# An antibody Fv against an AsnC/Lrp domain protein

A lysine set between a proline and a glycine marked the loop at this binding site, next to a helical surface. The target was a transcription regulator AsnC/Lrp ligand binding domain-containing protein from Candidatus Woykebacteria. All structures and binding outcomes here were computed, and none was measured.

Target sequence: MVKAIVLIDCRVGKPTAVSSALRELMGHPKGNSSARVLAADSVTGPFDVIAAIESDTLDKIGQFVTDVIQNVDGVLRTETCLCLAA

Starting Fv: VH: EVQLVESGGGVVQPGGSLRLSCAASGFTLSDHAVHWVRQAPGKGLEWVSVIIGEFSLKYYADSVKGRFSISRDDSKNSLYLQMNSLRTEDTALYYCAKDSPLYDSDSGYDEEVISVWGQGTTVTVSS VL: QSVLTQPPSASGTPGQRVTISCSGSSSNSGGDDINWYQQLPGTAPKLLIYSNNNRPSGVPDRFSGSKSGTSASLAISGLQSEDEADYYCAADNNYVSKVFGGGTKLTVL

Predicted structure:
Amino acid sequence: MVKAIVLIDCRVGKPTAVSSALRELMGHPKGNSSARVLAADSVTGPFDVIAAIESDTLDKIGQFVTDVIQNVDGVLRTETCLCLAA
Amino acid sequence: EVQLVESGGGVVQPGGSLRLSCAASGFTLSDHAVHWVRQAPGKGLEWVSVIIGEFSLKYYADSVKGRFSISRDDSKNSLYLQMNSLRTEDTALYYCAKDSPLYDSDSGYDEEVISVWGQGTTVTVSS
Amino acid sequence: QSVLTQPPSASGTPGQRVTISCSGSSSNSGGDDINWYQQLPGTAPKLLIYSNNNRPSGVPDRFSGSKSGTSASLAISGLQSEDEADYYCAADNNYVSKVFGGGTKLTVL
């Protein structure tokens, strides 16, 4: 599994709506190789929402960020940080 | 008894617009992902669009992005597809289709699969 | 976008066992659950197999599915004339979108 942290900037007034929408995508346990949302939280700091996602491949992480996260209403930009092995 | 009934298909010229409707019964649209899937004559199935859950997340295939708009009216339990700037390659039978629930209600898990299809409504784009 | 490849046609005689393959591209290899749909002539698709090998209620047990790596298979044993249809495999593309195979036309001779 490949894990990533996605740092999300939002339009003013949108962080709670964005985090709630991404939480609605938190996956049920199944043998799915599509990306799934592990967590999404509104945060204080230089970004407005932080999401944790995982998938089988790096390509699917990139597709999920581009096709799913970046299309959520209120998202301005994202930065994807791949998790390093412990 | 879950049912989906599409309507609003017809014949239009290239560049025209059409709005498709899908009336749902036996389930609440906002609790699910609900899709539009099309099938061109003599061709296979092609995913078009989805609207997901209470917050109405909306996603589109690249081939229709910017031209089609999916929406939902929860008071009528109805799904819509607004199709603008239509092209001849948009000619197809358009289905609406119900996916699995978005979240687990009993600590188990639900299957994430399109399980119920409507009968489809035909869109013909020709000059 | 991911691609699922199916043979365009398959055939068999009544009573035989027929298999239909579905293979993924490298972008969806290694874990996507595969669903199968039956489309009888002039009708909407119907769910036949979900999560690789599960049958919904009402689907005869002569239909079975399997998956190994990026390759999935639908098997129909005891082939009957009413099984003549188009068959599609499908997978999730990125949790929100779907991808369908090109379809296999099954002819019962």
């Amino acid at each position: 599994m490949v894990k990533a942290i996605v740092l999300i900037d939002c339009r003013v007034g949108k962080p709670t709506a964005v985090s709630s929408a991404l939480r609605e995508l938190m996956g049920h346990p199944k043998g799915n190789s599509s990306a799934r949302v592990l967590a999404a939280d509104s945060v204080t700091g230089p970004f407005d929402v932080i999401a944790a996602i995982e998938s089988d491949t790096l390509d699917k992480i990139g597709q999920f960020v581009t096709d799913v996260i970046q299309n959520v209403d209120g998202v301005l930009r994202t930065e994807t940080c791949l998790c390093l092995a412990a | 008894e879950v049912q989906l009934v599409e309507s609003g298909g017809g014949v239009v010229q290239p560049g025209g617009s059409l709005r498709l409707s899908c009336a749902a019964s036996g389930f609440t649209l906002s609790d699910h992902a609900v899709h539009w899937v099309r099938q061109a004559p003599g061709k296979g199935l092609e995913w078009v669009s989805v609207i997901i859950g209470e917050f109405s997340l909306k996603y589109y295939a690249d081939s229709v992005k910017g031209r089609f708009s999916i929406s939902r009216d929860d008071s009528k339990n109805s799904l819509y597809l607004q199709m603008n700037s239509l092209r001849t390659e948009d000619t197809a039978l358009y289905y609406c289709a119900k996916d699995s629930p978005l979240y687990d209600s009993d600590s188990g898990y639900d299957e994430e699969v399109i399980s119920v299809w409507g009968q489809g409504t035909t869109v013909t784009v020709s000059s | 976008q991911s691609v699922l490849t199916q043979p365009p046609s398959a055939s068999g005689t009544p009573g035989q066992r027929v298999t239909i393959s579905c293979s993924g591209s490298s972008s969806n290899s290694g874990g996507d659950d595969i669903n199968w749909y039956q489309q009888l002539p002039g009708t909407a698709p119907k769910l036949l197999i979900y999560s690789n090998n599960n049958r919904p209620s009402g689907v005869p047990d002569r239909f079975s599915g399997s998956k190994s790596g990026t390759s999935a298979s639908l098997a129909i044993s005891g082939l009957q004339s009413e099984d003549e249809a188009d068959y599609y495999c499908a997978a999730d593309n990125n949790y929100v979108s779907k991808v369908f195979g090109g379809g296999t036309k099954l002819t019962v001779l």

Numbering runs sequentially along each chain, not by an antibody scheme. Binder residues are marked heavy-chain or light-chain, and unmarked ones belong to the target. Each step applied several mutations to the running best, so explanations for individual residues are inferences.

## CDR-H3 and the light chain at the target loop

In step 1, swapping heavy-chain glutamate 111 to tyrosine, heavy-chain glutamate 112 to aspartate and light-chain lysine 98 to glutamate gave a much stronger predicted binder. Heavy-chain position 111, previously without a stable contact, now lay against Pro29, Gly31 and Asn32 and hydrogen-bonded to Asn32. The shorter aspartate gave up a salt bridge to Lys30 for hydrogen bonds to His28 and, through its backbone, to Pro29 and Lys30.

In the shifted pose, light-chain Glu98 supplied the Lys30 salt bridge, which the old lysine could not have made. A ring against the loop and a relocated acid probably suited this surface together. All three mutations were carried forward.

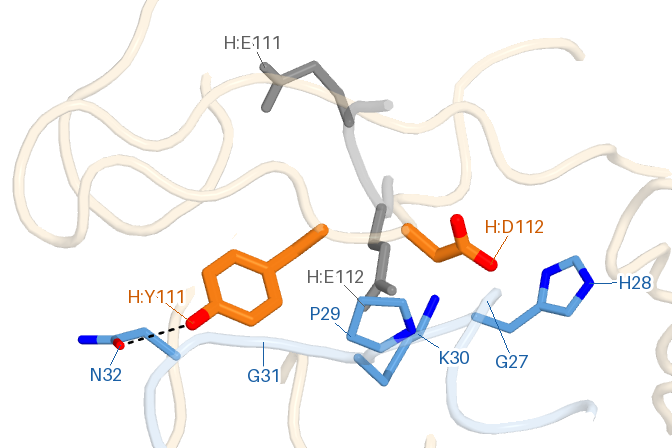
Heavy-chain glutamate 111 to tyrosine and glutamate 112 to aspartate beside Gly27 through Asn32, with old side chains gray, new ones orange and target residues blue. Dashes in these pictures mark polar contacts in a single prediction; the text follows the consensus of the predictions, so the two can differ.

Binding under step 2, heavy-chain serine 107 to histidine and valine 113 to glutamine, was predicted to be greatly impaired. The old residues had grazed Asn32 and Lys30 respectively, and neither replacement held a contact. The pose moved, and heavy-chain Asp112 lost its backbone bond to Pro29, suggesting that these positions helped shape CDR-H3. Neither mutation was kept.

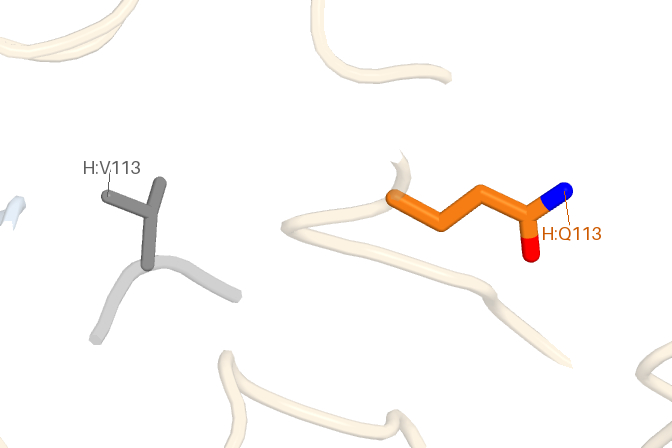
Heavy-chain valine 113 to glutamine, with the old binder overlaid on the new pose.

Introducing heavy-chain isoleucine 114 to phenylalanine and light-chain tyrosine 95 to phenylalanine in step 3 brought a steep decline in predicted binding. The tyrosine had rested against Leu25, His28 and Lys30 and hydrogen-bonded to the His28 backbone. Without its hydroxyl, a likely anchor, the ring only brushed Val68. Heavy-chain position 114 lost its faint contact with Lys30, and the pair was dropped.

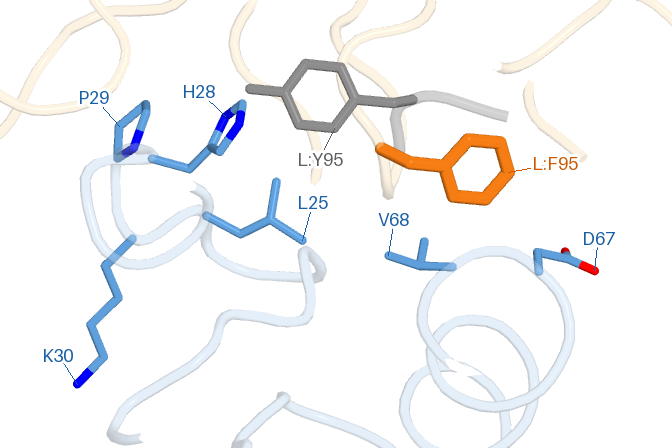
Light-chain tyrosine 95 to phenylalanine, with Leu25, His28, Lys30 and Val68.

With heavy-chain tyrosine 109 to glutamate and light-chain glycine 31 to tyrosine, the step 4 binder was predicted to bind more tightly. The glutamate replaced a ring that had no stable contact and formed a salt bridge with Arg36, while the new tyrosine only skimmed Lys60. The added charge pair may have helped offset the loss of the glycine's backbone bond to Ser33 and of the light-chain Glu98 salt bridge. Both mutations joined the running best.

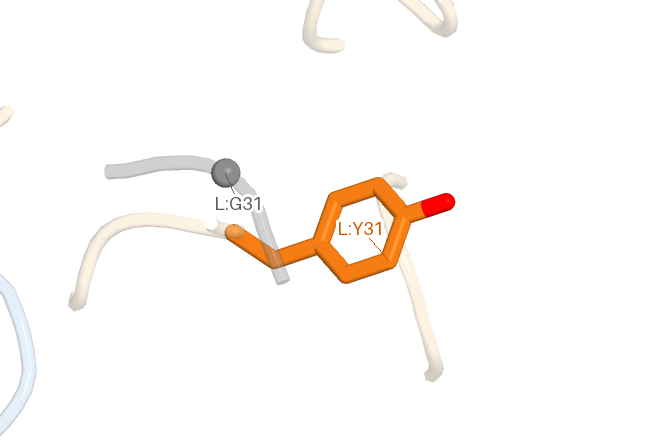
Light-chain glycine 31 to tyrosine.

## CDR-H2 and the rim of the site

In step 5, swapping heavy-chain isoleucine 52 to arginine and tyrosine 59 to threonine produced a stronger predicted binder. The local contacts did not explain this. Arginine gave up packing against Leu25 and His28 and sat near the similarly charged Lys30, while threonine lost the tyrosine's hydrogen bond to the Val68 backbone. Gains elsewhere may have compensated: heavy-chain Leu57 reached Asn71, light-chain Asp92 hydrogen-bonded to Ser34, and light-chain Asn94 met Lys60. Both mutations were kept.

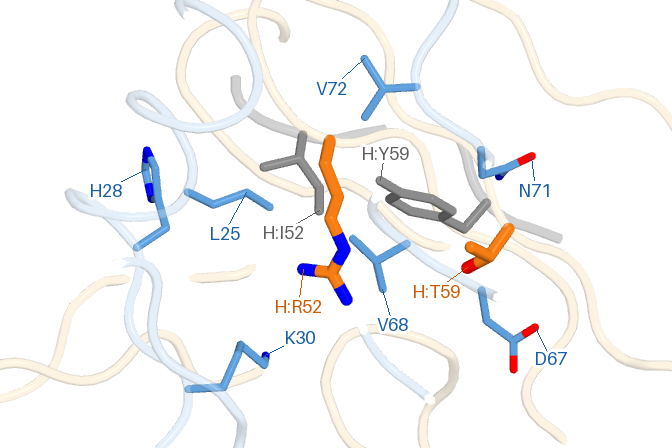
Heavy-chain isoleucine 52 to arginine and tyrosine 59 to threonine, with Leu25, His28, Lys30, Val68 and Asn71.

Modelled binding under step 6, heavy-chain aspartate 110 to isoleucine and light-chain serine 29 to aspartate, was impaired. Isoleucine traded a glancing contact with Pro29 for packing against His28, and the new aspartate lost the serine's slight touch on Thr57. Removing an acid near a positively charged loop may have cost more than the packing returned. The running best stayed unchanged.

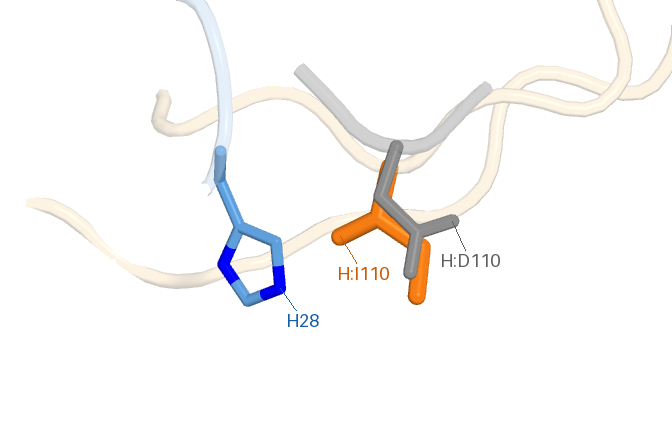
Heavy-chain aspartate 110 to isoleucine, with His28.

## The loop around His28 and its neighbouring helices

Step 7 introduced heavy-chain glycine 53 to proline, heavy-chain aspartate 112 to proline and light-chain tyrosine 95 to valine, and predicted binding declined sharply. The complex could not be modelled reliably, so the new contacts were unknown. Both the aspartate and the tyrosine had hydrogen-bonded to His28, which their nonpolar replacements could not reproduce, and the prolines may also have strained their loops. All were discarded.

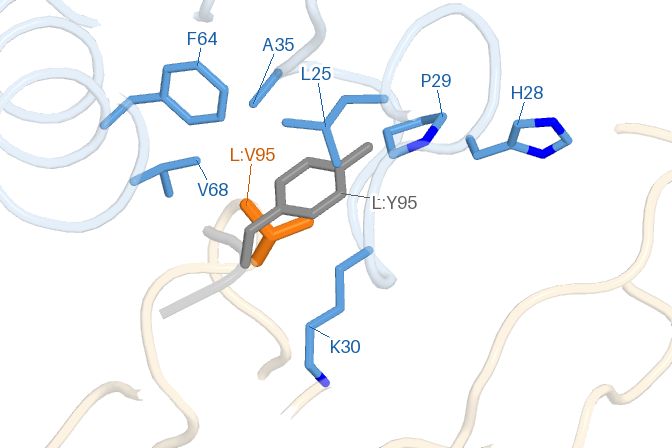
Light-chain tyrosine 95 to valine, with Leu25, His28, Lys30 and Phe64.

With heavy-chain tyrosine 111 to serine, heavy-chain aspartate 112 to leucine and light-chain aspartate 92 to glutamate, the step 8 binder was expected to bind far less tightly. No dependable pose emerged. The original residues had together held His28 through Asn32 and Ser34, so losing a ring and a polar side chain while lengthening an acid plausibly loosened that grip. None was retained.

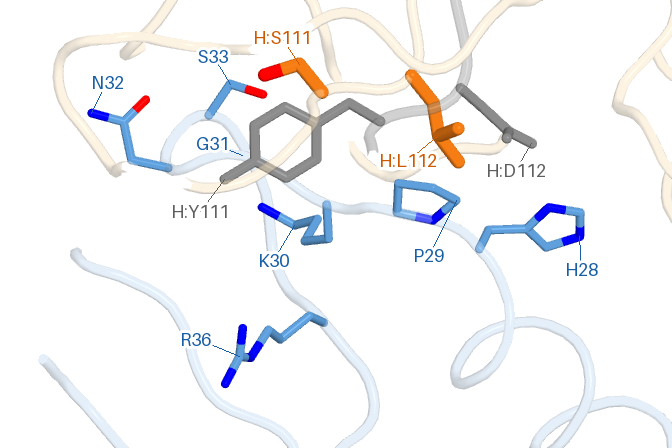
Heavy-chain tyrosine 111 to serine and aspartate 112 to leucine, with His28 through Ser33 and Arg36.

In step 9, swapping heavy-chain threonine 59 to proline and light-chain glycine 30 to phenylalanine left a much weaker predicted binder. The threonine had only brushed Asp67 and Asn71, and neither the glycine nor the replacements held a contact. Backbone effects were a possible cause, since adding proline and removing glycine both restrict a chain's shape. Light-chain Asn94 also lost its bond to the Ala35 backbone, and the pair was dropped.

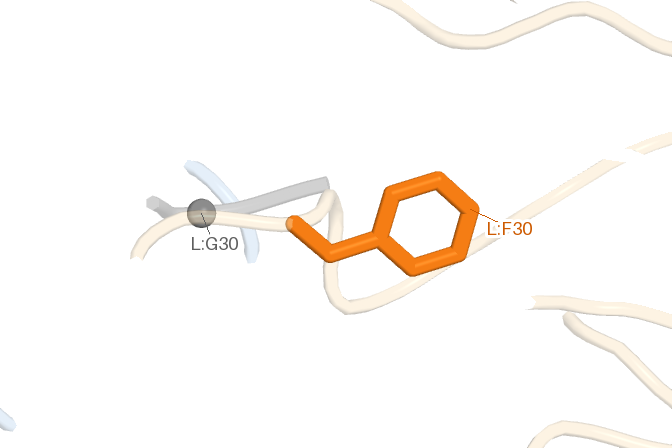
Light-chain glycine 30 to phenylalanine, with the old binder overlaid on the new pose.

Computed binding under step 10, light-chain aspartate 32 to histidine and tyrosine 95 to valine, was severely impaired. Histidine preserved the contact with Ser33. Valine, however, sat against Gln63, Asp67 and Val68, abandoning the tyrosine's contacts with Leu25, His28, Lys30, Ser34 and Phe64. It was probably too short to span loop and helices. Neither mutation was kept.

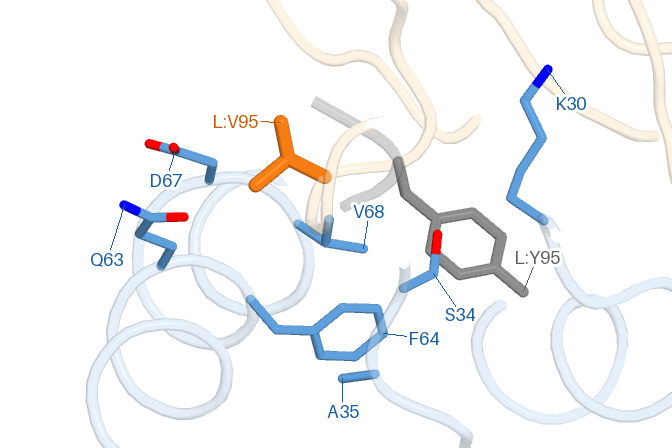
Light-chain tyrosine 95 to valine, with Lys30, Ser34, Gln63, Phe64, Asp67 and Val68.

## The heavy chain across Glu24 and Lys30

Introducing heavy-chain arginine 52 to glutamine, glutamate 54 to threonine and leucine 57 to phenylalanine in step 11 brought a decline in predicted binding. Like-charge pairings with Lys30 and Glu24 disappeared, and threonine added a hydrogen bond to Glu24. However, phenylalanine left Leu25 and Val72 for Val68, and Lys30 lost its bond to heavy-chain Asp112 and its salt bridge to light-chain Glu98, which the running best had regained. Those losses may have outweighed the charge relief, and the set was dropped.

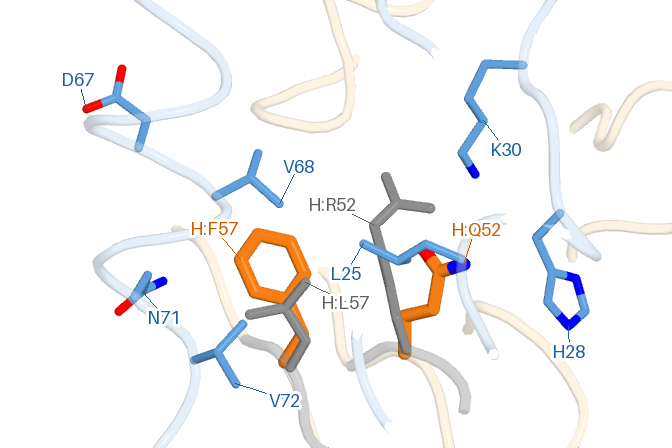
Heavy-chain leucine 57 to phenylalanine and arginine 52 to glutamine, with Leu25, Lys30, Val68, Asn71 and Val72.

With heavy-chain aspartate 99 to leucine and aspartate 110 to phenylalanine, the step 12 binder was predicted to bind much less tightly. Its placement was uncertain. The first aspartate had formed a salt bridge with Lys30 and the second had grazed Pro29, so hydrophobic replacements probably left the lysine's charge less well balanced. Both were discarded.

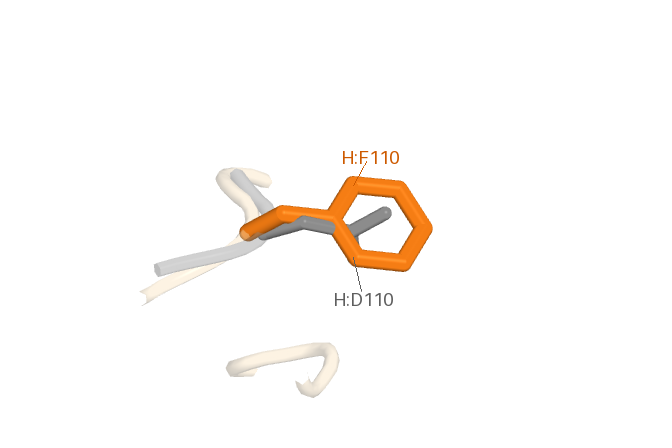
Heavy-chain aspartate 110 to phenylalanine, with the variant overlaid on the earlier design's pose.

In step 13, swapping heavy-chain phenylalanine 55 to lysine and tyrosine 111 to glutamate gave a far weaker predicted binder, with no trustworthy pose. The phenylalanine had covered Ser20, Ala21 and Glu24, and the tyrosine had covered Pro29 through Gly31. Although the new charges looked complementary to Glu24 and Lys30, flexible side chains probably could not replace those flat surfaces. Neither was carried forward.

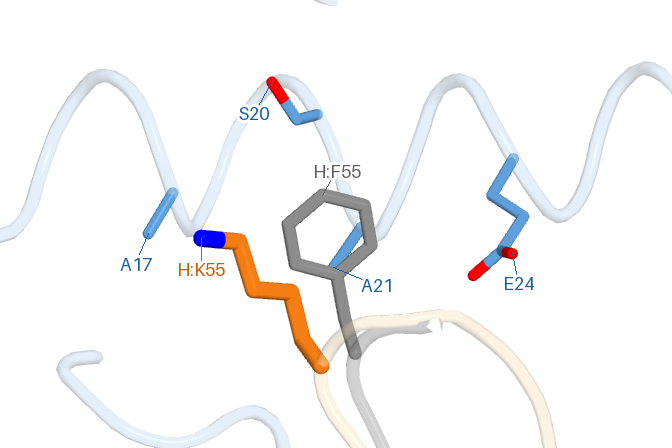
Heavy-chain phenylalanine 55 to lysine, overlaid on the earlier design's pose beside Ala17, Ser20, Ala21 and Glu24.

Binding under step 14, heavy-chain glycine 53 to alanine and tyrosine 111 to isoleucine, was predicted to be greatly impaired. Alanine made fuller contact with Glu24, but isoleucine reached only Pro29, losing Lys30, Gly31 and the Asn32 hydrogen bond. Hydrophobic bulk alone seemed a poor substitute for a ring with a polar tip. The pair was dropped.

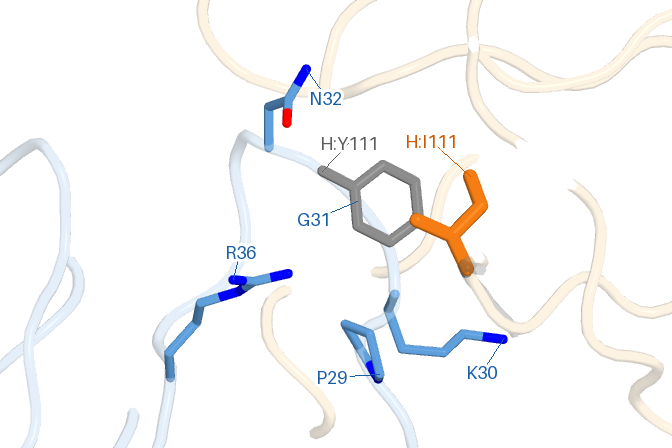
Heavy-chain tyrosine 111 to isoleucine, with Pro29 through Asn32 and Arg36.

Step 15 introduced heavy-chain phenylalanine 55 to tyrosine, aspartate 99 to asparagine and aspartate 112 to leucine, and modelled binding fell steeply. No reliable structure showed how the added hydroxyl sat near Ala21. The other mutations removed the acids that had engaged Lys30 and His28, a plausible cause of the loss. The running best was unchanged.

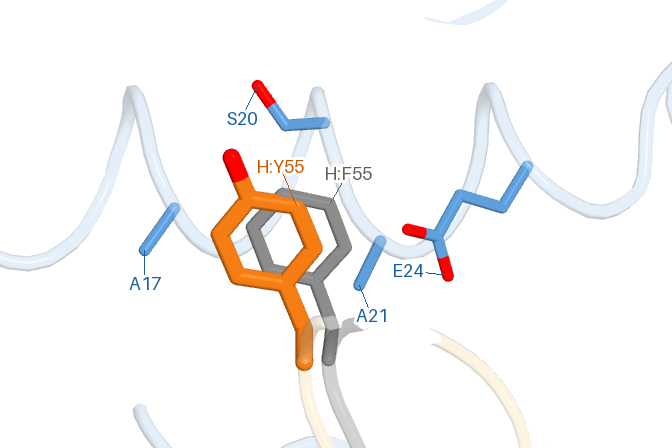
Heavy-chain phenylalanine 55 to tyrosine, with Ala17, Ser20, Ala21 and Glu24.

With heavy-chain leucine 57 to tyrosine, heavy-chain aspartate 99 to tryptophan and light-chain tyrosine 95 to serine, the step 16 binder was expected to bind far less tightly. In a shifted pose, the new tyrosine met Ala21, Val68 and Val72 and hydrogen-bonded to the Val68 backbone. Tryptophan forfeited the Lys30 salt bridge, and serine merely skimmed Asn32. Gains on the helices apparently could not repay losses on the loop, and none of the mutations was kept.

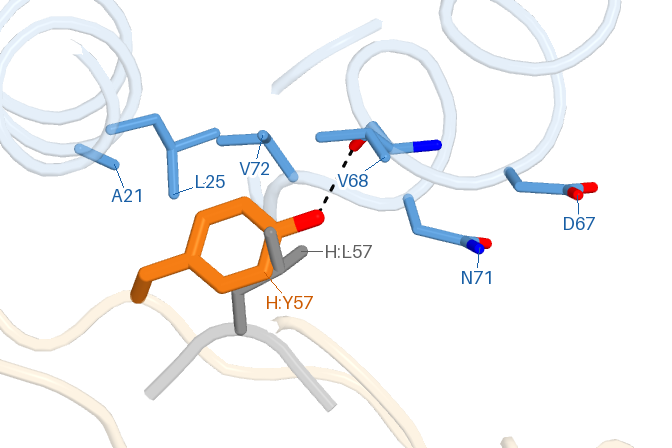
Heavy-chain leucine 57 to tyrosine, with Ala21, Leu25, Val68, Asn71 and Val72.

## The light chain along Asn32 to Ser34

In step 17, swapping heavy-chain aspartate 110 to proline, light-chain tyrosine 31 to leucine and light-chain aspartate 33 to tryptophan yielded a much weaker predicted binder. Proline and leucine made only marginal contacts, like their predecessors. Tryptophan lay against Gly31 and Asn32, where aspartate had bonded to the Asn32 backbone. The pose moved, perhaps to fit the ring or the proline, and the salt bridges from heavy-chain Asp99 to Lys30 and heavy-chain Glu109 to Arg36 broke. The set was discarded.

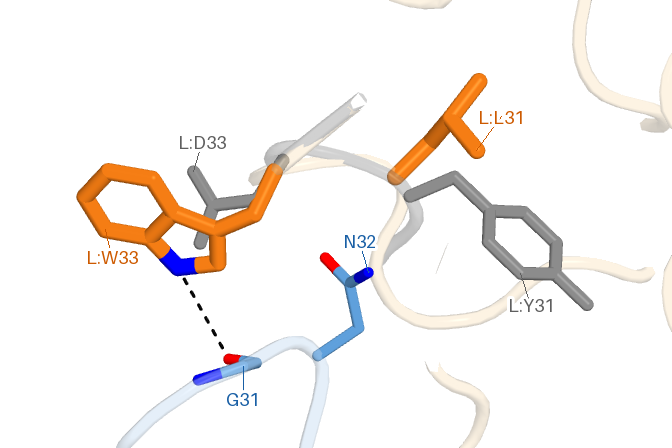
Light-chain aspartate 33 to tryptophan and tyrosine 31 to leucine beside Gly31 and Asn32, with the old binder overlaid on the new pose.

Predicted binding under step 18, light-chain tyrosine 31 to isoleucine and aspartate 92 to threonine, was roughly preserved. Isoleucine lost a faint contact with Ser33, and threonine stayed against Lys30 without the hydrogen bond to Ser34. Neither the ring nor that bond therefore seemed essential. The mutations were not adopted.

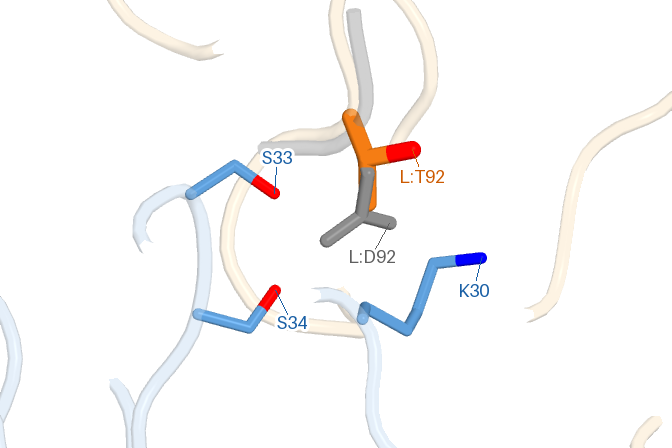
Light-chain aspartate 92 to threonine, with Lys30, Ser33 and Ser34.

## The whole interface

The overall best design came from step 5 and combined the mutations of steps 1, 4 and 5. It was predicted to bind far better than the starting Fv, with a confidently modelled interface.

Final Fv: VH: EVQLVESGGGVVQPGGSLRLSCAASGFTLSDHAVHWVRQAPGKGLEWVSVIRGEFSLKTYADSVKGRFSISRDDSKNSLYLQMNSLRTEDTALYYCAKDSPLYDSDSGEDYDVISVWGQGTTVTVSS VL: QSVLTQPPSASGTPGQRVTISCSGSSSNSGYDDINWYQQLPGTAPKLLIYSNNNRPSGVPDRFSGSKSGTSASLAISGLQSEDEADYYCAADNNYVSEVFGGGTKLTVL

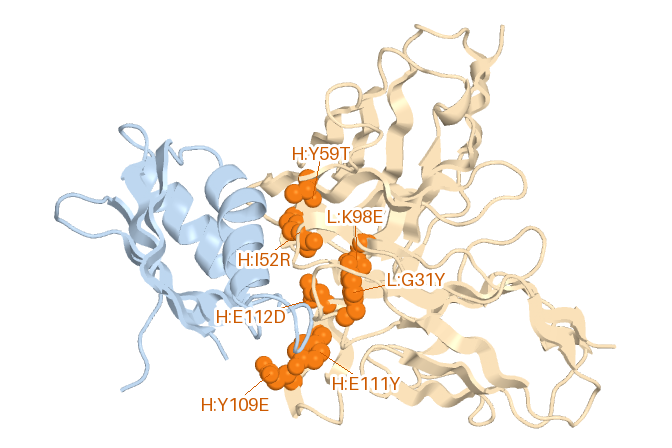
The final complex, with the target pale blue, the binder pale orange and side chains that differ from the start as orange spheres.

The predictions favored a close grip on the loop from His28 to Ser34, carried by heavy-chain Tyr111 and light-chain Tyr95, each offering a ring and a hydrogen bond. They also favored acids at heavy-chain Asp99 and light-chain Glu98 for Lys30, heavy-chain Asp112 for His28, and heavy-chain Glu109 for Arg36. Hydrophobic heavy-chain Phe55 and heavy-chain Leu57 covered the helical surface, while light-chain positions 31 and 92 tolerated some change.

The predictions disfavored every combination that replaced either anchoring tyrosine, exchanged a CDR-H3 aspartate for a hydrophobic residue, or introduced proline. Extra packing or relief of like charges was not favored when it came at the expense of the contacts around Lys30.